Engineer: The target is a bacterial CsbD-like domain-containing protein: MQNNNKSIKDDWVKITRIIKARFKKITDDNIESMEENLELLTDHLQSIYGYTKDRADKELEKLKASIHAATKPKKKVSSKNEVSPNDTQQV

The starting nanobody, numbered sequentially along its chain, is: EVQLVESGGGLVQPGRSLTLSCAASGFTGSPKFMGWYRQAPGKQRELVAAIYFSLTFYADSVKGRFTISRDNAKNSIYLQMNSLRPEDTALYYCFAVPGVRDITEYWGQGTQVTVSS

A model of the two together, with the target as the first chain:
């Protein structure tokens, strides 16, 4: 049964899109081969992009931060402009 | 035939701990994305914890108290639940998504956790 529940597969799709957007040469086959070990991405970065291990490790940490930020439920604390002459709320 | 089988639920007092297990079988390989949802009576399902590669994700309401882990040799994940509260009472479901090409959502039947004096 196909349904359009968005929460689980939307997060998975978002994570894979972040990886491919950051590293255009990384393929779906590369992602599938990493299984549960994201550290294997550094092997792909070294072989495909020619990065040193140190550079690949740094890129991996940046990627992890991006994934964490994109998949964390954001608690948005909006400043309300109580004295605005315009309606600043979309009601 | 794909199966996700949860276990480890039960009735416990507030402040106690439980460990949930989810064993996956019938997948061609290890599912890339696995985790736990829960649903309390009259509420919508909510994500509790998920594991994707070596990254873990937690709902704010359980962060610091719950820990998800994965054993790829057994195709299993676990949820260690510490400092349980009555609001953690729910039916806990295991879920899995196979990979980037097959994004089918698989669900277990659920295991009940009840936290009550």
């Amino acid at each position: 049964m196909q349904n359009n529940n968005k929460s689980i597969k939307d997060d998975w799709v978002k994570i894979t899109r972040i990886i491919k957007a950051r590293f255009k040469k990384i393929t779906d086959d590369n992602i599938e081969s990493m299984e549960e070990n994201l550290e294997l991405l550094t092997d792909h970065l070294q072989s495909i992009y020619g990065y040193t291990k140190d550079r690949a490790d740094k890129e991996l940490e940046k990627l992890k931060a991006s994934i964490h930020a994109a998949t964390k439920p954001k608690k948005k604390v909006s400043s309300k402009n109580e004295v605005s002459p315009n309606d600043t709320q979309q009601v | 035939e794909v199966q996700l089988v949860e276990s480890g639920g039960g009735l416990v007092q507030p402040g106690r701990s439980l460990t949930l297990s989810c064993a996956a079988s019938g997948f061609t390989g290890s599912p890339k994305f696995m985790g736990w949802y829960r649903q309390a009576p009259g509420k919508q399902r909510e994500l509790v914890a998920a594991i994707y590669f070596s990254l873990t994700f937690y709902a704010d309401s359980v962060k610091g108290r719950f820990t998800i882990s994965r054993d790829n040799a057994k195709n299993s994940i676990y949820l260690q639940m510490n400092s349980l509260r009555p609001e953690d009472t729910a039916l806990y479901y295991c879920f899995a998504v196979p990979g980037v090409r097959d994004i089918t959502e698989y669900w277990g039947q659920g295991t009940q956790v009840t936290v009550s004096s």

Analyst: All structures and binding effects here are computed predictions, not laboratory measurements.

Engineer: Briefly, what does F53Y do to binding?

Analyst: It is predicted to impair it. The binder's Phe53, in CDR2, lies against target Met34, Glu35, Glu36 and Leu38. An added hydroxyl may be hard to accommodate there, but the variant has no reliable pose to confirm that.

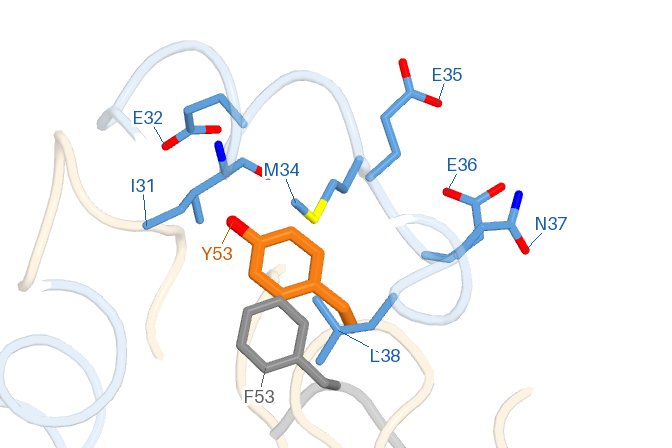
F53Y, with the old side chain gray, the new one orange, and target residues including Met34, Glu36 and Leu38 blue. Only one of the repeated predictions is pictured each time, with dashes for its possible hydrogen bonds; the text goes by what most predictions agree on, which may be fewer bonds.

Engineer: Would V100M/R101G make the binder better?

Analyst: Probably not; it looks worse. In CDR3, Val100 nestles among target Trp12, Thr16, Asp28, Ile31 and Glu32, while Arg101 forms a salt bridge with target Asp29. Methionine is longer and glycine has no charge, so either could hurt; their placement is uncertain.

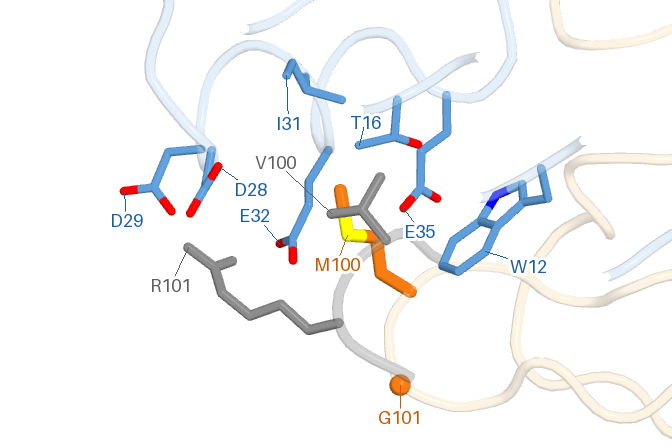
V100M/R101G beside target Trp12, Asp28, Asp29 and Glu32.

Engineer: Does F95Y/E105T impair binding?

Analyst: Yes, predicted binding is impaired. Both original CDR3 residues touch target Ile8, and Glu105 hydrogen-bonds to the backbone of target Lys9. The new contacts are unclear, but extra polarity at 95 or shorter reach at 105 could be responsible.

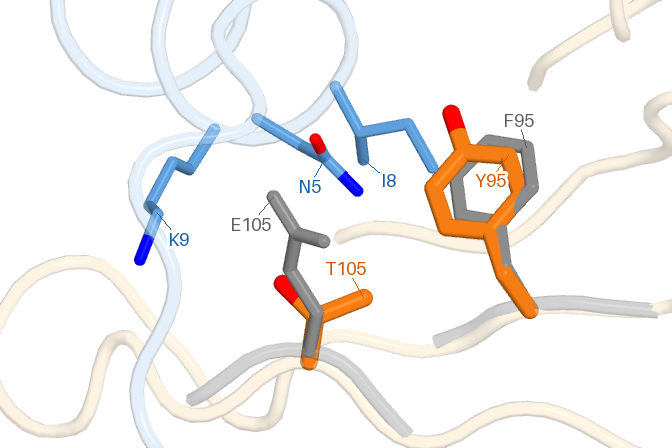
F95Y/E105T laid onto the earlier design's pose, with target Asn5, Ile8 and Lys9.

Engineer: Would F53S/F95D be preferred over the running best?

Analyst: No, the starting design is expected to bind better. Small polar groups replace the rings facing target Met34 and Ile8. That plausibly costs hydrophobic contact, though the variant cannot be placed reliably and neither substitution is isolated.

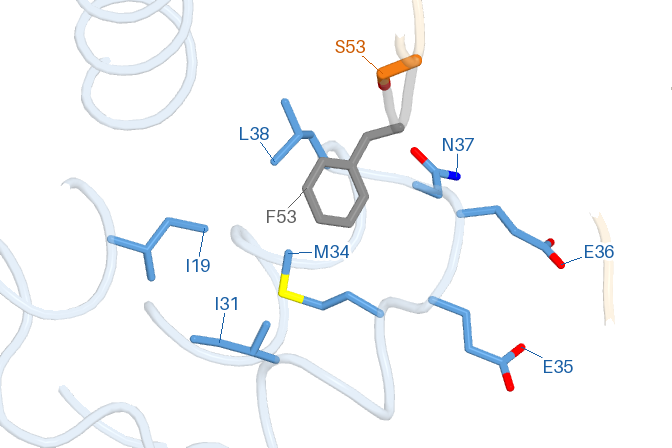
F53S near target Met34, Glu36 and Leu38.

Engineer: What is the expected outcome of V100T?

Analyst: Probably diminished binding. Threonine is about valine's size but trades a methyl for a hydroxyl. Its position is unresolved, but the result suggests that the patch around target Trp12 and Ile31 prefers a nonpolar partner.

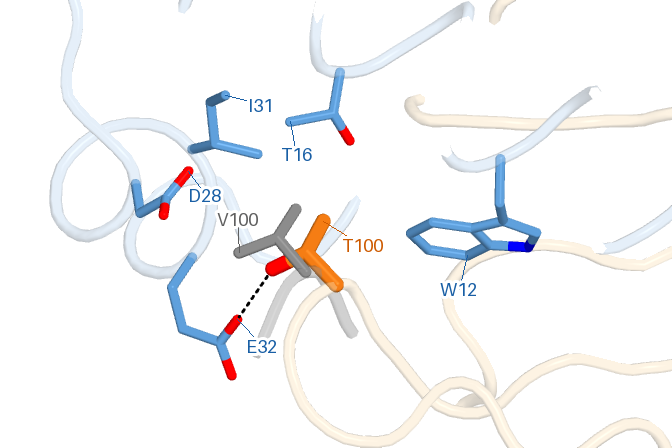
V100T among target Trp12, Thr16 and Ile31.

Engineer: Tell me whether F53L leaves binding better or worse.

Analyst: Neither; predicted binding is about equal. Leucine keeps the contact with target Met34 and gives up Glu35, Glu36 and Leu38 as the binder shifts. A smaller hydrophobe seems tolerable in this setting, but Phe53 stays.

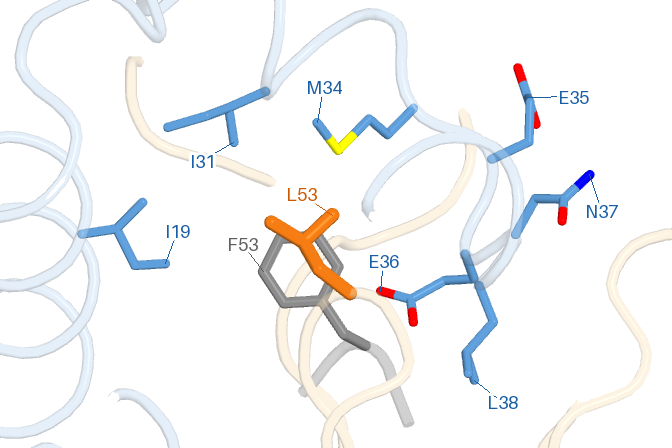
F53L beside target Met34, Glu35, Glu36 and Leu38.

Engineer: Briefly, how does K32H affect binding?

Analyst: No effect is predicted. Lys32 in CDR1 rests against target Trp12, Glu32 and Glu35. Histidine's contacts are uncertain, but a full positive charge appears unnecessary despite those acidic neighbors. The starting design remains the running best.

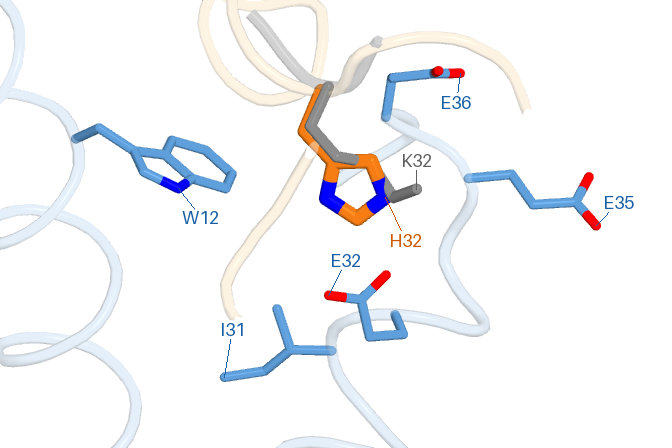
K32H near target Trp12, Glu32 and Glu35.

Engineer: Would S54G make the binder better?

Analyst: Probably, yes, so it is carried forward. In CDR2, Ser54 has a backbone hydrogen bond with target Glu36, whereas glycine only grazes that loop. However, binder Phe53 gains a backbone hydrogen bond to Glu36, and binder Lys32 bonds to the backbone of target Met34. Glycine's flexibility may let its neighbors settle better.

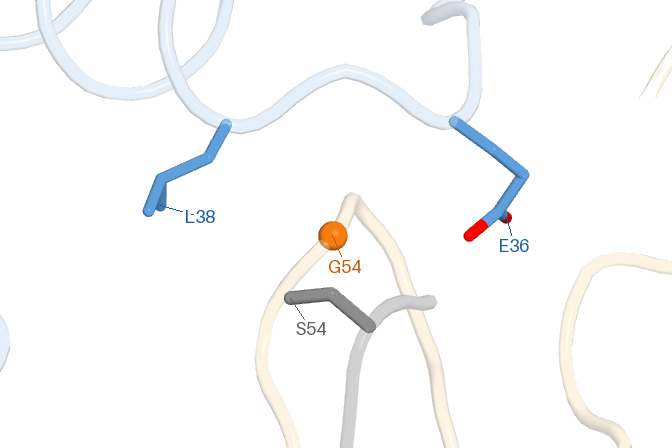
S54G beside target Glu36 and Leu38.

Engineer: Does Y52F/I103W impair binding?

Analyst: Yes, severely, in the prediction. Tyr52 in CDR2 contacts target Trp12, Ile15 and Ile67, while Ile103 in CDR3 only brushes target Lys9, Trp12 and Val13. With two substitutions and no dependable pose, I cannot separate the lost hydroxyl from the added bulk.

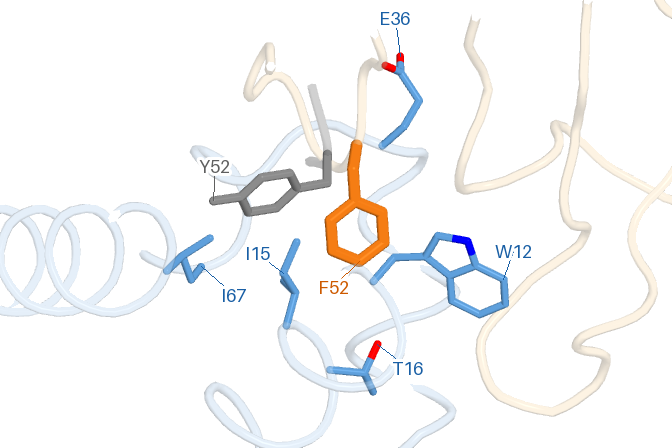
Y52F with target Trp12, Ile15 and Ile67.

Engineer: Would L55Y/V100R be preferred over the running best?

Analyst: No, the running best is predicted to bind far better. Leu55 in CDR2 meets target Leu38, Leu41 and Lys64, and binder Val100 sits by target Trp12 and Ile31. A bulky ring or a long charged chain could disrupt these contacts, though the new arrangement is unknown.

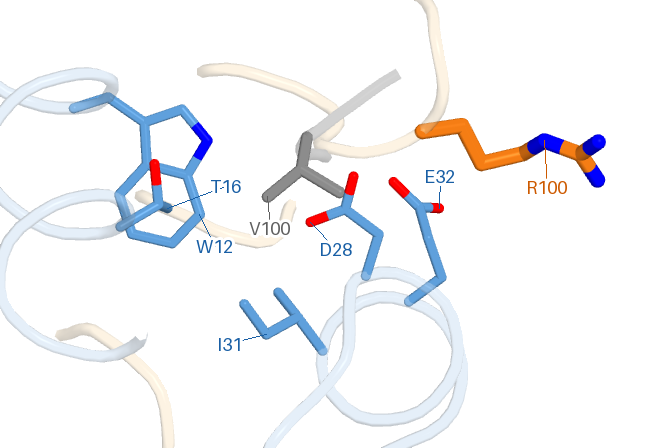
V100R laid onto the earlier design's pose, with target Trp12, Asp28 and Ile31.

Engineer: What is the expected outcome of F33Y?

Analyst: Probably improved binding, and it joins S54G in the running best. This CDR1 ring keeps its contacts with target Trp12 and Ile15 and now reaches Ile8 too. No hydrogen bond appears for the hydroxyl, so fuller coverage of the hydrophobic helix face may explain the gain.

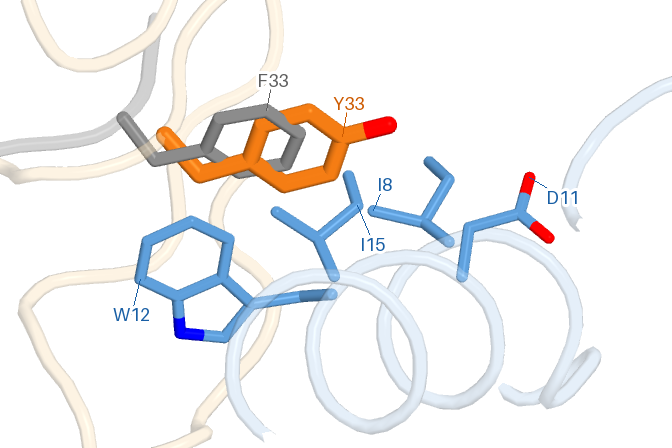
F33Y against target Ile8, Asp11, Trp12 and Ile15.

Engineer: Tell me whether Y52A leaves binding better or worse.

Analyst: Neither; computed binding looks about equal. Alanine surrenders nearly all contact with target Trp12, Ile15 and Ile67, while framework Lys63 gains a hydrogen bond to target His68. The ring seems dispensable, though the running best retains it.

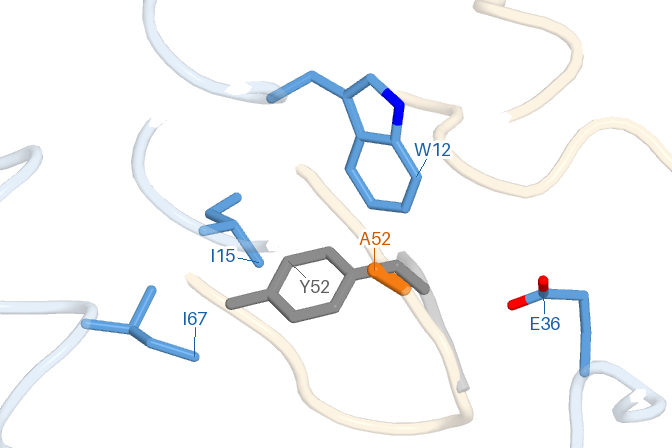
Y52A near target Trp12, Ile15 and Ile67.

Engineer: Briefly, what about Y52R?

Analyst: It impairs predicted binding. Arginine still touches target Trp12 and Ile15 and adds a salt bridge with Asp11, but leaves Ile67. The binder moves, and its Lys32 loses the hydrogen bond to target Met34. The rearrangement may cost more than the charge pair returns.

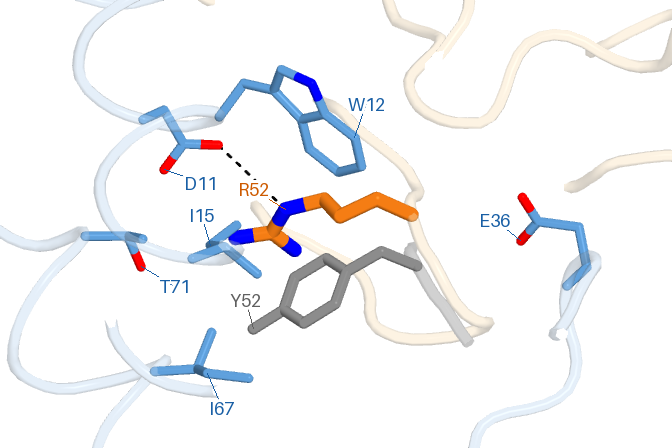
Y52R with target Asp11, Trp12, Ile15 and Ile67.

Engineer: Would F53L make the binder better now that it carries S54G/F33Y?

Analyst: Probably not; it looks far worse. Phe53 now reaches target Trp12, Ile19, Ile31, Met34 and Glu36, whereas leucine lies against just Met34 and Leu38. The ring appears more deeply seated than in the starting design, which may explain why the same substitution now hurts.

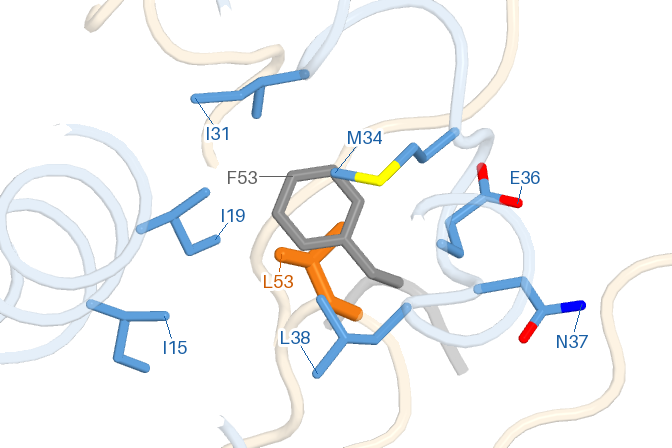
F53L among target Ile19, Ile31, Met34 and Leu38.

Engineer: Does F53L/F57S impair binding?

Analyst: Yes, a large loss is predicted. Leu53 again misses target Trp12, Ile19 and Ile31. Position 57, also in CDR2, exchanges ring contact with target His68 for a serine hydrogen bond to target Asp11, and the binder repositions. Serine evidently offers no rescue.

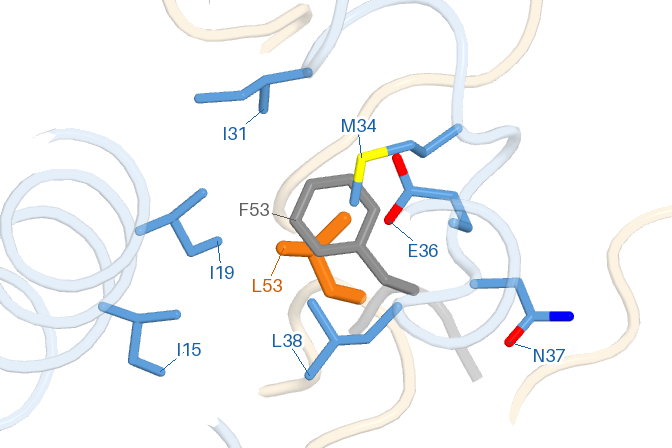
F53L, from F53L/F57S, with target Met34, Glu36 and Leu38.

Engineer: Would G54I be preferred over the running best?

Analyst: No, the running best is expected to bind much better. Isoleucine adds contact with target Leu38 and Leu60, but binder Lys32 loses its bond to target Met34, and binder Tyr52 leaves target Ile67. A branched side chain may prevent the loop shape that glycine allows.

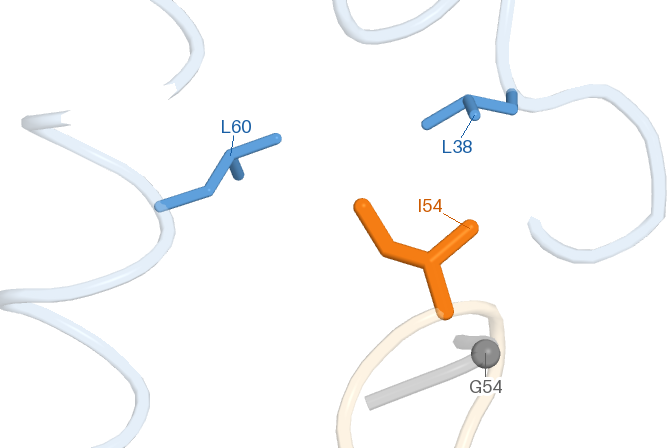
G54I beside target Leu38 and Leu60.

Engineer: What is the expected outcome of F95L?

Analyst: Probably diminished binding. Leucine still touches target Ile8, but the pose changes, and binder Lys32, Tyr52 and Phe57 lose target Trp12, Ile67 and His68, respectively. Phenylalanine's shape may help orient the whole binder.

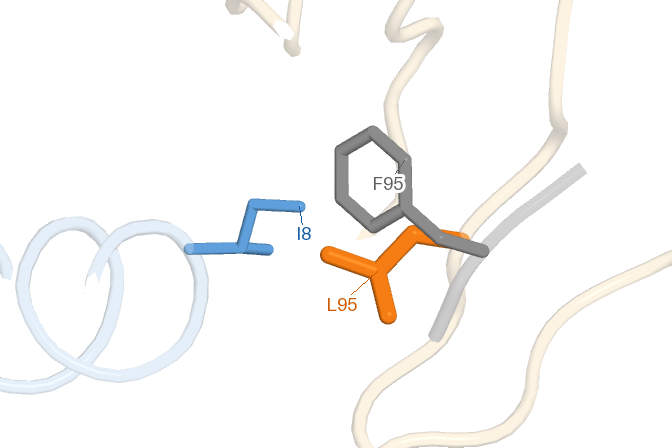
F95L against target Ile8.

Engineer: Tell me whether F53L/F57N leaves binding better or worse than the running best.

Analyst: Better, by prediction, and both are kept. Leu53 retains target Met34 and a backbone hydrogen bond to Glu36. Asn57 replaces ring contact with hydrogen bonds to target His68 and Thr71. Since F53L alone is far worse on this background, F57N accounts for the recovery, plausibly through those bonds. Its effect alongside Phe53 is unknown.

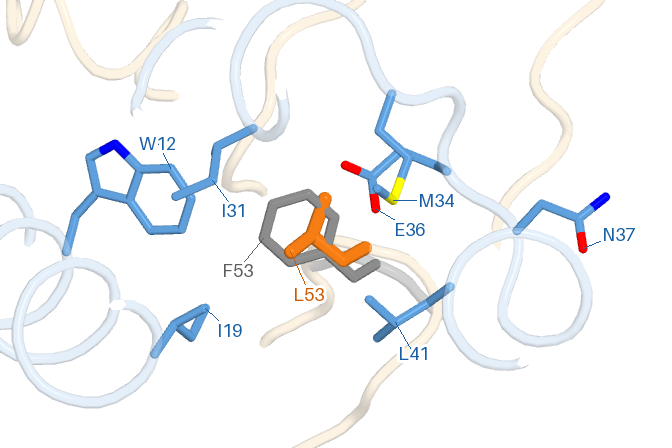
F53L, from F53L/F57N, with target Ile31, Met34 and Glu36.

Engineer: Which design is best overall?

Analyst: The one carrying F33Y/F53L/S54G/F57N, predicted to bind far better than the start, with moderate confidence in its interface: EVQLVESGGGLVQPGRSLTLSCAASGFTGSPKYMGWYRQAPGKQRELVAAIYLGLTNYADSVKGRFTISRDNAKNSIYLQMNSLRPEDTALYYCFAVPGVRDITEYWGQGTQVTVSS

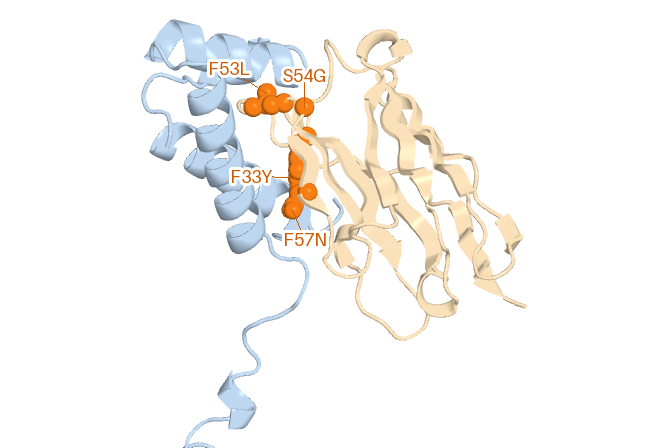
The whole final complex, with the target pale blue, the binder pale orange, and side chains that differ from the start as orange spheres.

Engineer: What does this target want from a binder?

Analyst: The predictions favor covering target Ile8, Trp12 and Ile15 with aromatic and nonpolar side chains, notably binder Tyr33, Phe95 and a compact Val100. Around them, binder Arg101 pairs with target Asp29 and binder Glu105 bonds to target Lys9, though neither is varied alone.

In CDR2, they favor glycine at 54 and a hydrophobe at 53 facing target Met34. Once Gly54 and Tyr33 are present, leucine there does well only with Asn57, which reaches target His68 and Thr71. Binder positions 32 and 52 tolerate histidine and alanine, respectively.

They disfavor an added hydroxyl at binder position 53 or 100, branched bulk at 54, arginine at 52 and leucine at 95. A new local contact is worth little if the rest of the interface loosens to accommodate it.